# Editing an antibody Fv against Immunity protein 48

The surface this antibody covered on Immunity protein 48, from Paenibacillaceae, was almost entirely helical, with acidic and basic side chains interspersed among hydrophobic ones.

The target sequence, possibly a single domain of the protein: MTDFLSEHKFEGLKVNHVSRELRLFSNELFELIGIRFEDTSELERQVIAAFCFGALNAIVQRDELNQPQAHALIVALLINEFKYSEKQAVDFAEDLIHATHKEYHPVMNAIIHRGIDGHYQYEKNMLDDLRSNILEVINTVKKKA

The starting Fv: VH: QVQLQESGPGLVKPSETLSLTCTVSGFSESSGPYHWVRQAPGKGLEWLGVIYIVGATYYNTPFTSRLTISVDTSKNQFSLKLSSVTAADTAVYYCARAPLYYMDHWGQGTLVTVSS VL: EIVLTQSPDFQSVTPKEKVTITCRASQSVSTALHWYQQKPDQSPKLLIKHASTLLSGIPSRFSGSGSGTDFTLTINSLEAEDAATYYCQQGYSWPETFGQGTKLEIK

Predicted structure:
């Protein structure tokens, strides 16, 4: 069963590549909006995190990740990049997963789908479009709240 | 600012396919989702379906067998095909953008008449 | 599918009077209920999003309220330019749906 060890190593490299891509994506968002993480409100952080979860959904489909891999990636992002506690990250990841169903939370669902579009913009190096996308989402949600 | 413009033939024969294109311009052109909505003369608004720029779609139930919505991101266009049309499909067809599931930008609308 | 029922279907109104239009959803849509104005031969125009949030550039005489199943659009002092058809729309679930419309005319 040397193939199972090779598969575990290959899966680990794949997850590491996705984790790095997701981190670079989130860093790009903060650069584009011109707000340091430390200066964001909790509402802004939740919007940006939901947008990044949208990007993860795009990567999950592209790279055919399974649900445990997707869950681990979003929890890790929330802890390492968004500085949530482990409990907060697990709870928020559960909300994000449920919000893939529109009726659970239509606004959060919409943000996730804008993040899917955002990942496309990022892959195509359409950074002006990506900036406009995330800023519009943040401003629209802040205006609602 | 986002601008949307519908285009296509204004007259379609019964049993044929209605085909329309929406051209998107302005900043955030690649950001969706984009909707098709129609309005029969003197009637109300009817939601047809939605597309995201990655190609995912949802269609209103009566149209699932006849409606196809597609996107061409290289042209900033999305399109509608409605097959096997009848006089009941005569309407003004609108494209719209709905970033948080409300239509904040609408095209001018284009009248399509289904007639022999 | 969520059916939105507006009331009234039609109303003829004297300028400066208060107008109330209701929208009832067949099931809860939370606050994902939006209002549009459509003048003859024009595209619909978004007035109010998320039940009560007025869009920039819309006169303050317009207001919206409600959550769940019962929603209200109010025009507190009707102007002649407000003669139009008004629609509610839910963005809560697929398929999205519109109310049948309420036509306002000026006496």
């Amino acid at each position: 069963m040397t193939d199972f060890l090779s598969e575990h190593k290959f899966e680990g490299l794949k997850v590491n590549h996705v984790s790095r891509e997701l981190r670079l994506f989130s860093n790009e968002l903060f650069e584009l909006i011109g707000i340091r993480f430390e200066d964001t409100s909790e509402l802004e952080r939740q919007v940006i995190a939901a947008f990044c979860f949208g990007a993860l959904n795009a990567i999950v489909q592209r790279d055919e990740l399974n649900q445990p891999q997707a869950h681990a990636l979003i929890v890790a992002l929330l802890i390492n990049e968004f500085k949530y506690s482990e409990k907060q990250a697990v709870d928020f990841a559960e909300d994000l997963i449920h919000a893939t169903h529109k009726e659970y939370h239509p606004v959060m669902n919409a943000i996730i789908h804008r993040g899917i579009d955002g990942h496309y913009q990022y892959e195509k190096n359409m950074l002006d479009d990506l900036r406009s996308n995330i800023l519009e989402v943040i401003n629209t949600v802040k205006k609602k709240a | 600012q986002v601008q949307l413009q519908e285009s296509g033939p204004g007259l379609v024969k019964p049993s044929e396919t209605l085909s329309l294109t929406c051209t998107v311009s302005g900043f955030s052109e690649s950001s969706g989702p984009y909707h098709w909505v129609r309005q029969a003369p003197g009637k109300g608004l009817e939601w047809l379906g939605v597309i995201y720029i990655v190609g995912a779609t949802y269609y209103n139930t009566p149209f699932t067998s006849r409606l196809t919505i597609s996107v061409d991101t290289s042209k900033n266009q999305f399109s509608l095909k409605l097959s096997s049309v009848t006089a009941a499909d005569t309407a003004v067809y609108y494209c719209a953008r709905a970033p948080l599931y409300y239509m904040d930008h609408w095209g001018q609308g284009t009248l399509v008449t289904v007639s022999s | 599918e969520i059916v939105l029922t507006q009331s009234p279907d039609f109303q003829s109104v004297t300028p400066k009077e208060k107008v109330t239009i209701t929208c009832r959803a067949s099931q809860s849509v939370s606050t994902a209920l939006h209002w549009y104005q459509q003048k003859p031969d024009q595209s619909p125009k978004l007035l109010i999003k998320h039940a009560s949030t007025l869009l920039s550039g819309i006169p303050s005489r317009f207001s919206g309220s409600g959550s769940g199943t019962d929603f209200t659009l109010t025009i507190n002092s009707l102007e002649a330019e407000d003669a139009a058809t008004y629609y509610c729309q839910q963005g809560y679930s697929w398929p999205e749906t519109f109310g049948q419309g309420t036509k306002l005319e000026i006496k």

Every structure described here, and every gain, loss or tie, was estimated by computer rather than measured. Binder residues carry HC or LC for heavy or light chain, while unprefixed residues belong to the target. Numbering runs sequentially along each chain.

Each variant was built on the current lead, initially the starting Fv, and compared with it.

## LC K49Y

LC K49Y ranked far worse than the start. This framework lysine had only grazed T140, yet the tyrosine variant could not be placed reliably on the target. So faint a contact does not explain the drop.

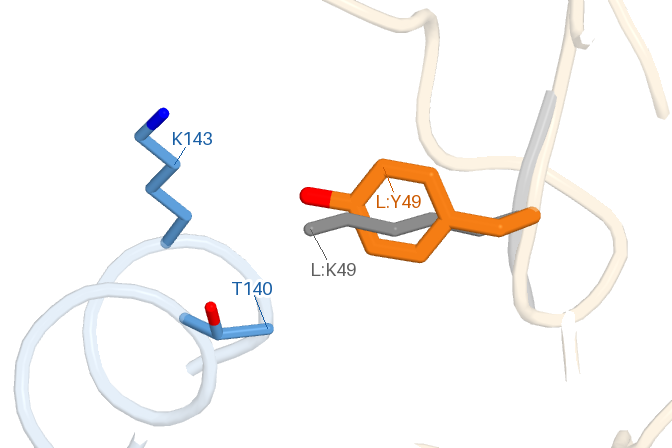
LC K49Y near T140 and K143, with the old side chain gray, the new one orange and target residues blue. Only one of the repeated predictions is pictured each time, with dashes for its possible hydrogen bonds; the text goes by what most predictions agree on, which may be fewer bonds.

## HC Y52S and LC G91H

Together, HC Y52S and LC G91H scored far below the start. The CDR-H2 tyrosine had rested against H113, and the CDR-L3 glycine's backbone had hydrogen-bonded to K102. No dependable pose emerged, perhaps because serine removed aromatic packing or histidine crowded a tight spot.

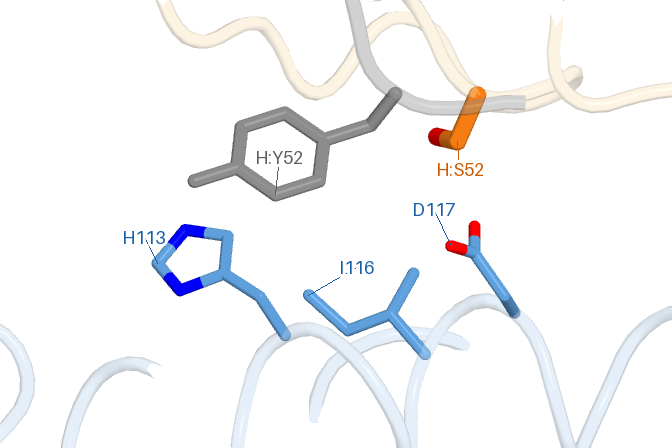
HC Y52S beside H113, I116 and D117.

## HC G32R and LC S56D

HC G32R with LC S56D was expected to hurt badly. The CDR-H1 glycine had made a backbone hydrogen bond to D117, while the CDR-L2 serine had no lasting contact. Arginine may have been repelled by nearby R114, though the variant's placement was uncertain.

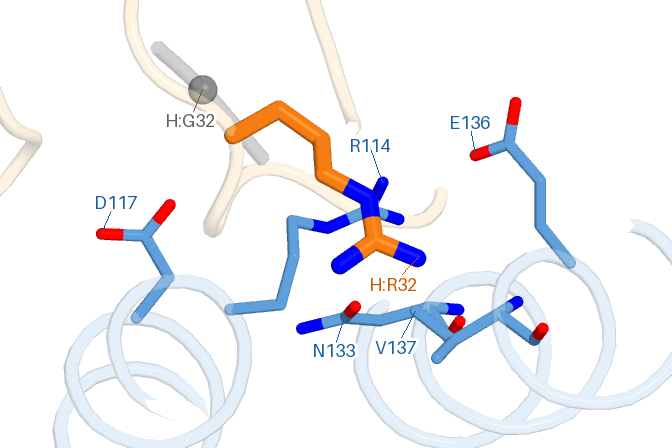
HC G32R laid onto the earlier pose, near R114, D117 and E136.

## HC F27N and HC I53R

The variant carrying HC F27N and HC I53R ranked far worse. The CDR-H1 phenylalanine had leaned on S132, and the CDR-H2 isoleucine on D117 and Y120. Polar replacements plausibly disrupted that packing, but there was no trustworthy complex to inspect.

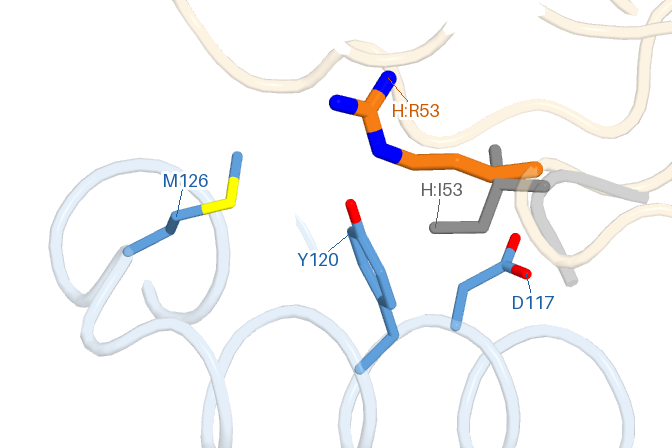
HC I53R overlaid on the earlier pose, with D117, Y120 and M126.

## HC S31Y and LC T53Q

Combining HC S31Y and LC T53Q put the design far below the start, with its position unresolved. The CDR-H1 serine had hydrogen-bonded to Q121, whereas the CDR-L2 threonine only brushed K143 and K144. Tyrosine holds its hydroxyl much farther out, possibly too far to keep that bond.

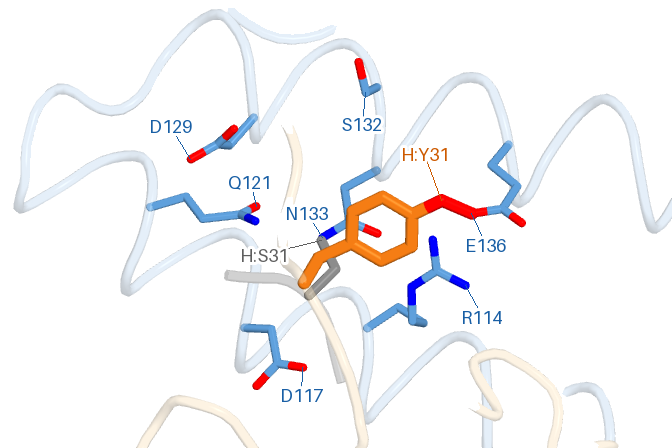
HC S31Y among R114, Q121 and N133.

## HC E29S and HC V54S

HC E29S plus HC V54S ranked better, and both edits were carried forward. In CDR-H1, the glutamate had skimmed D129, and its replacement made no regular contact. In CDR-H2, valine's packing against I116 gave way to a backbone hydrogen bond from serine to D117. HC S30 also gained a bond to D129. Removing a negative charge near that aspartate may have helped, though neither edit was tested alone.

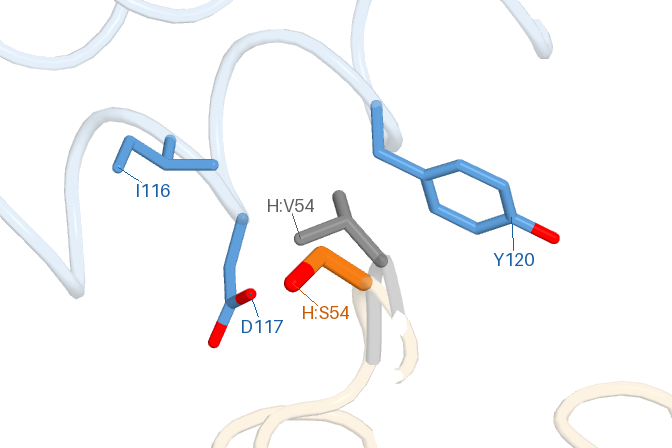
HC V54S beside I116, D117 and Y120.

## HC Y52H and HC Y101H

HC Y52H and HC Y101H scored far below the current lead. HC Y52 had lain against H113, while HC Y101 in CDR-H3 had touched K102, P106 and A110 and hydrogen-bonded to N109. The smaller, more polar histidines may have covered these surfaces poorly, but their contacts could not be established.

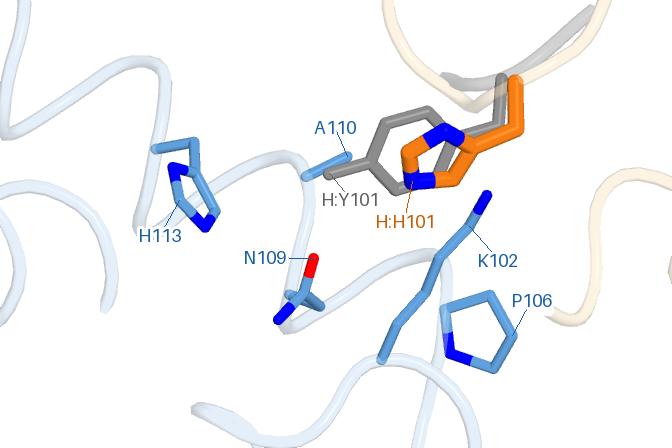
HC Y101H superimposed on the earlier pose, near P106, N109 and A110.

## HC S30D and HC L100R

Pairing HC S30D with HC L100R was expected to hurt severely, and gave no convincing arrangement. The serine had hydrogen-bonded to Q121 and D129, so aspartate probably brought like charges together. The CDR-H3 leucine had pressed against T140, where a long, charged arginine may have fitted poorly.

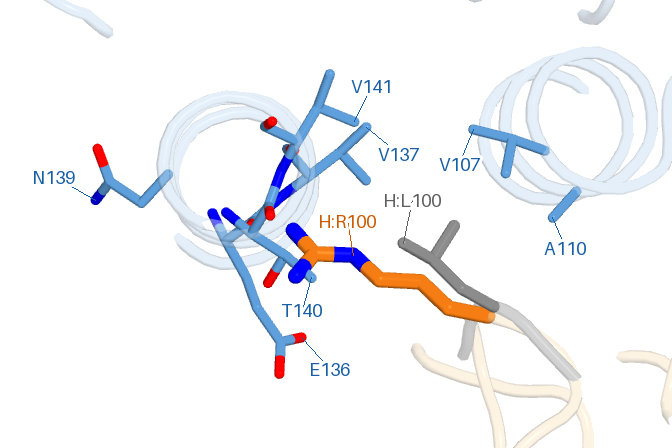
HC L100R laid onto the earlier pose, among A110, V137 and T140.

## HC R97K and LC S93Q

With HC R97K and LC S93Q, the design ranked far worse. The CDR-H3 arginine had formed a salt bridge with E136 despite sitting near positively charged R114, and the CDR-L3 serine had hydrogen-bonded to E103. Neither edit altered charge, suggesting that reach or shape mattered, although the new pose was too doubtful to tell.

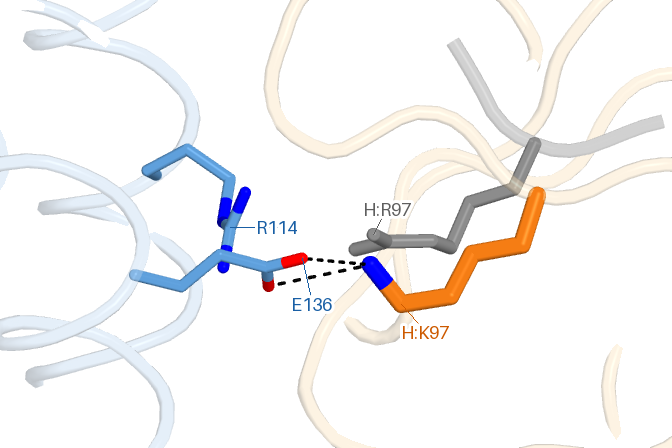
HC R97K with R114 and E136.

## HC S30Y and LC W94I

HC S30Y alongside LC W94I scored far below the current lead and had no reliable placement. Tyrosine may have been too large to preserve serine's bonds to Q121 and D129. In CDR-L3, isoleucine removed the broad aromatic ring that had lain against K102.

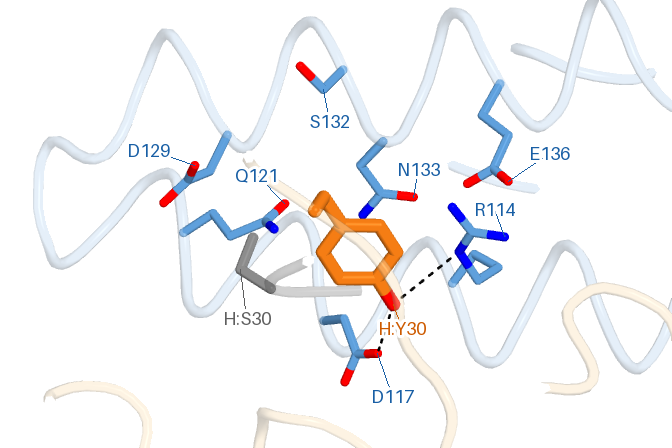
HC S30Y near Q121, D129 and N133.

## HC A56I

The single edit HC A56I ranked better and joined the current lead. This CDR-H2 alanine had made no consistent contact, whereas isoleucine reached I116, suggesting a benefit from added hydrophobic packing. Elsewhere, HC Y52 settled against D117, HC S54 added a hydrogen bond to it, and the HC G32 backbone bonded to R114. HC F27 lost its packing against S132.

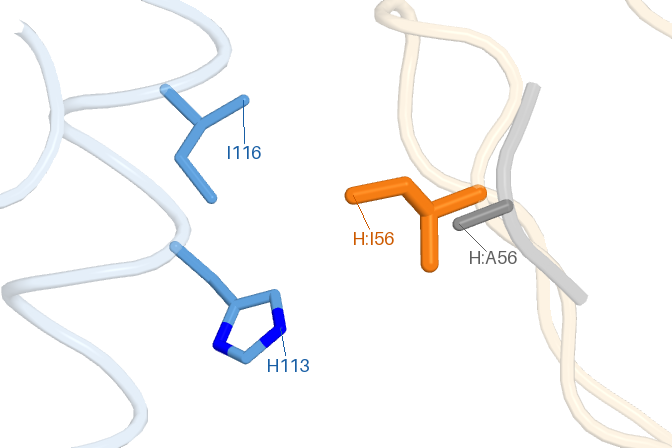
HC A56I beside H113 and I116.

## HC G32Q and LC Y92Q

HC G32Q with LC Y92Q ranked about level and was not kept. HC Q32 only brushed R114 and E136, losing glycine's backbone bond to R114, but HC S31 gained such a bond, possibly compensating. In CDR-L3, glutamine retained tyrosine's hydrogen bond to the E103 backbone and its packing against P106, while giving up packing against E103.

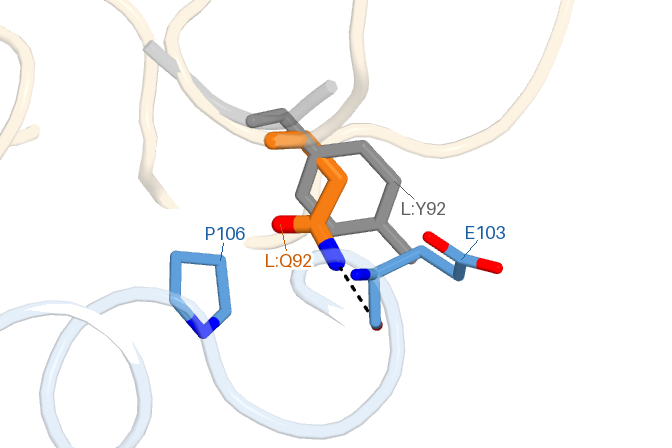
LC Y92Q with E103 and P106.

## HC P99A and LC G91A

HC P99A and LC G91A were together expected to help, and the variant became the current lead. The CDR-H3 proline had only skimmed A110, R114 and E136, whereas alanine's backbone hydrogen-bonded to R114. LC A91 restored a backbone bond to K102, which the glycine by then touched only lightly.

HC S31 also bonded to N133, although HC Y101 lost its bond to N109. The alanines may have favored better loop conformations, but their contributions could not be separated.

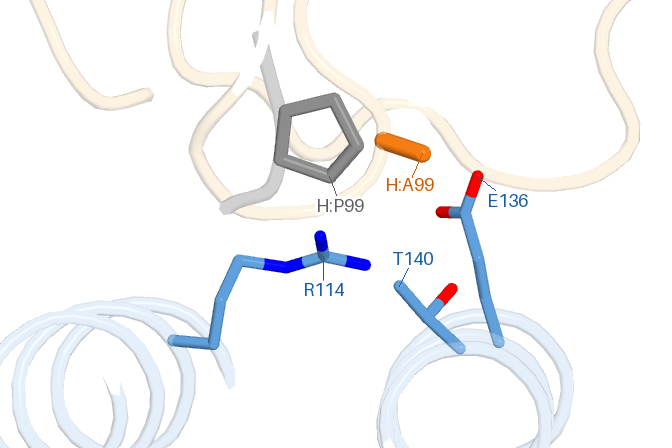
HC P99A near R114, E136 and T140.

## LC H50W

LC H50W scored below the current lead. The CDR-L2 histidine had rested on K144, and tryptophan extended that contact to P106 and V107. However, HC S31 lost its bond to N133 and HC S54 its packing against I116. The larger ring may have shifted the Fv at a cost that new contacts did not repay.

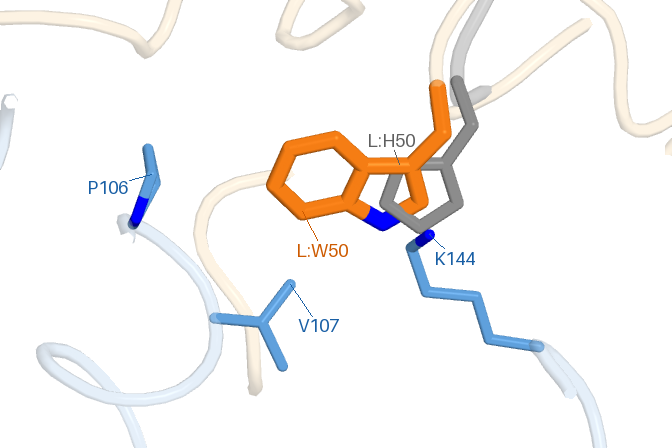
LC H50W beside P106, V107 and K144.

## HC S29H and HC R97Y

The combination of HC S29H and HC R97Y ranked worse. Histidine kept serine's contact with S132, reached D129 and N133, and hydrogen-bonded to E136. Tyrosine replaced arginine's salt bridge with hydrogen bonds to R114 and E136. Losing that bridge may have outweighed the gains, as may losing bonds from HC S54 to D117 and HC A99 to R114.

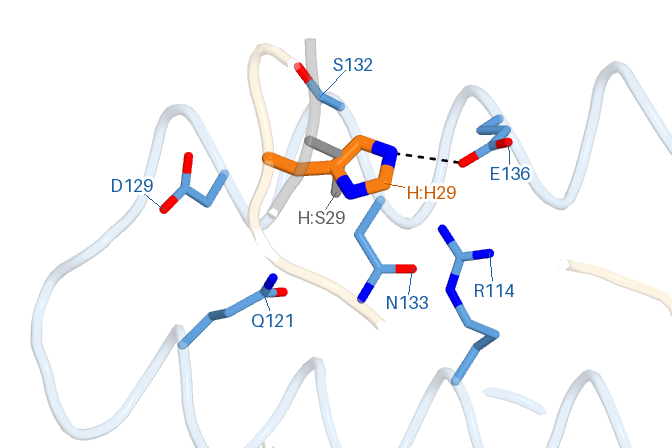
HC S29H among D129, S132, N133 and E136.

## LC Y92L

LC Y92L left the ranking essentially unchanged, so the tyrosine stayed. Leucine still lay against E103 and P106 but lacked the hydrogen bond to the E103 backbone, implying that this bond was dispensable.

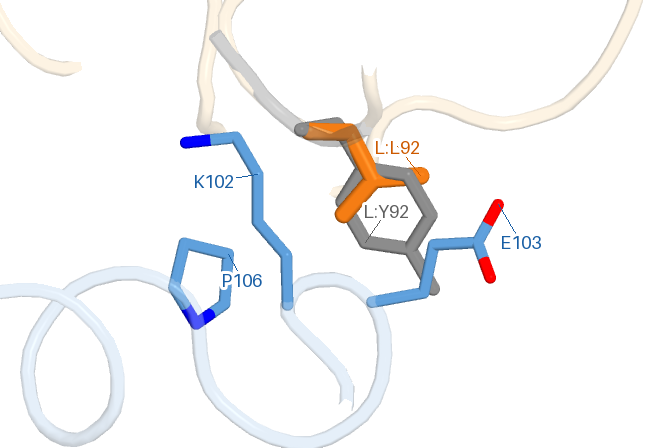
LC Y92L near K102, E103 and P106.

## HC R97H and LC K49I

HC R97H plus LC K49I scored far below the current lead. Histidine made only glancing contact with R114 and E136, forfeiting the salt bridge, while isoleucine lost lysine's faint touch on K143. The backbone bond from HC I53 to D117 also disappeared. The missing bridge is a plausible cause, but replacing LC K49 had already proved costly alone.

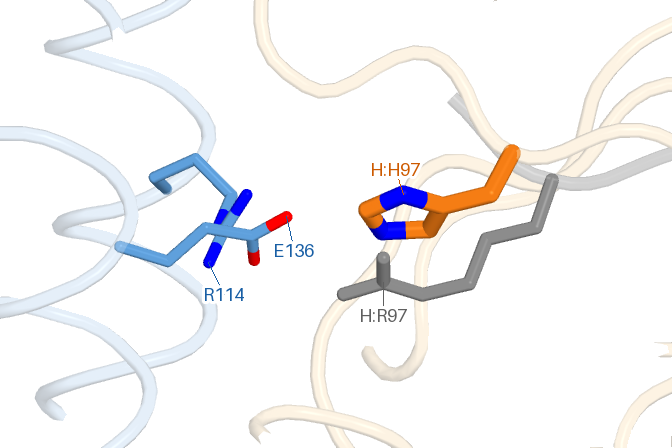
HC R97H with R114 and E136.

## The design with HC E29S, V54S, A56I, P99A and LC G91A

The best design overall carried these edits, ranked far better than the start and had a confidently predicted interface.

Its sequence: VH: QVQLQESGPGLVKPSETLSLTCTVSGFSSSSGPYHWVRQAPGKGLEWLGVIYISGITYYNTPFTSRLTISVDTSKNQFSLKLSSVTAADTAVYYCARAALYYMDHWGQGTLVTVSS VL: EIVLTQSPDFQSVTPKEKVTITCRASQSVSTALHWYQQKPDQSPKLLIKHASTLLSGIPSRFSGSGSGTDFTLTINSLEAEDAATYYCQQAYSWPETFGQGTKLEIK

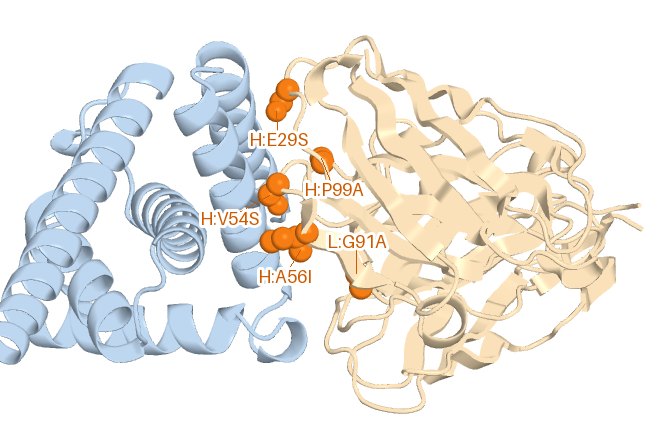
The whole final complex, with the target pale blue, the binder pale orange and side chains that differ from the start as orange spheres.

## What this target wants from a binder

The predictions favored hydrophobic reach at HC 56, where isoleucine met I116 and H113 and gave the only improvement traced to a single edit. They also favored small residues in pairs: serines at HC 29 and HC 54, and alanines at HC 99 and LC 91, whose backbones bonded to R114 and K102.

Paired edits suggested keeping serines at HC 30 and HC 31 for hydrogen bonds around Q121, D129 and N133, and HC R97 for its bridge to E136. They likewise supported aromatic HC Y52, HC Y101 and LC W94, and aliphatic HC I53 and HC L100. LC 92 was more permissive, accepting replacements that still touched P106.

The computed rankings argued against acids near D129, arginine at HC 32, HC 53 or HC 100, rings at HC 29 to 31 or LC 91, tryptophan at LC 50, and replacing LC K49. A larger side chain's extra contacts were no guarantee of a better rank when established bonds elsewhere were lost.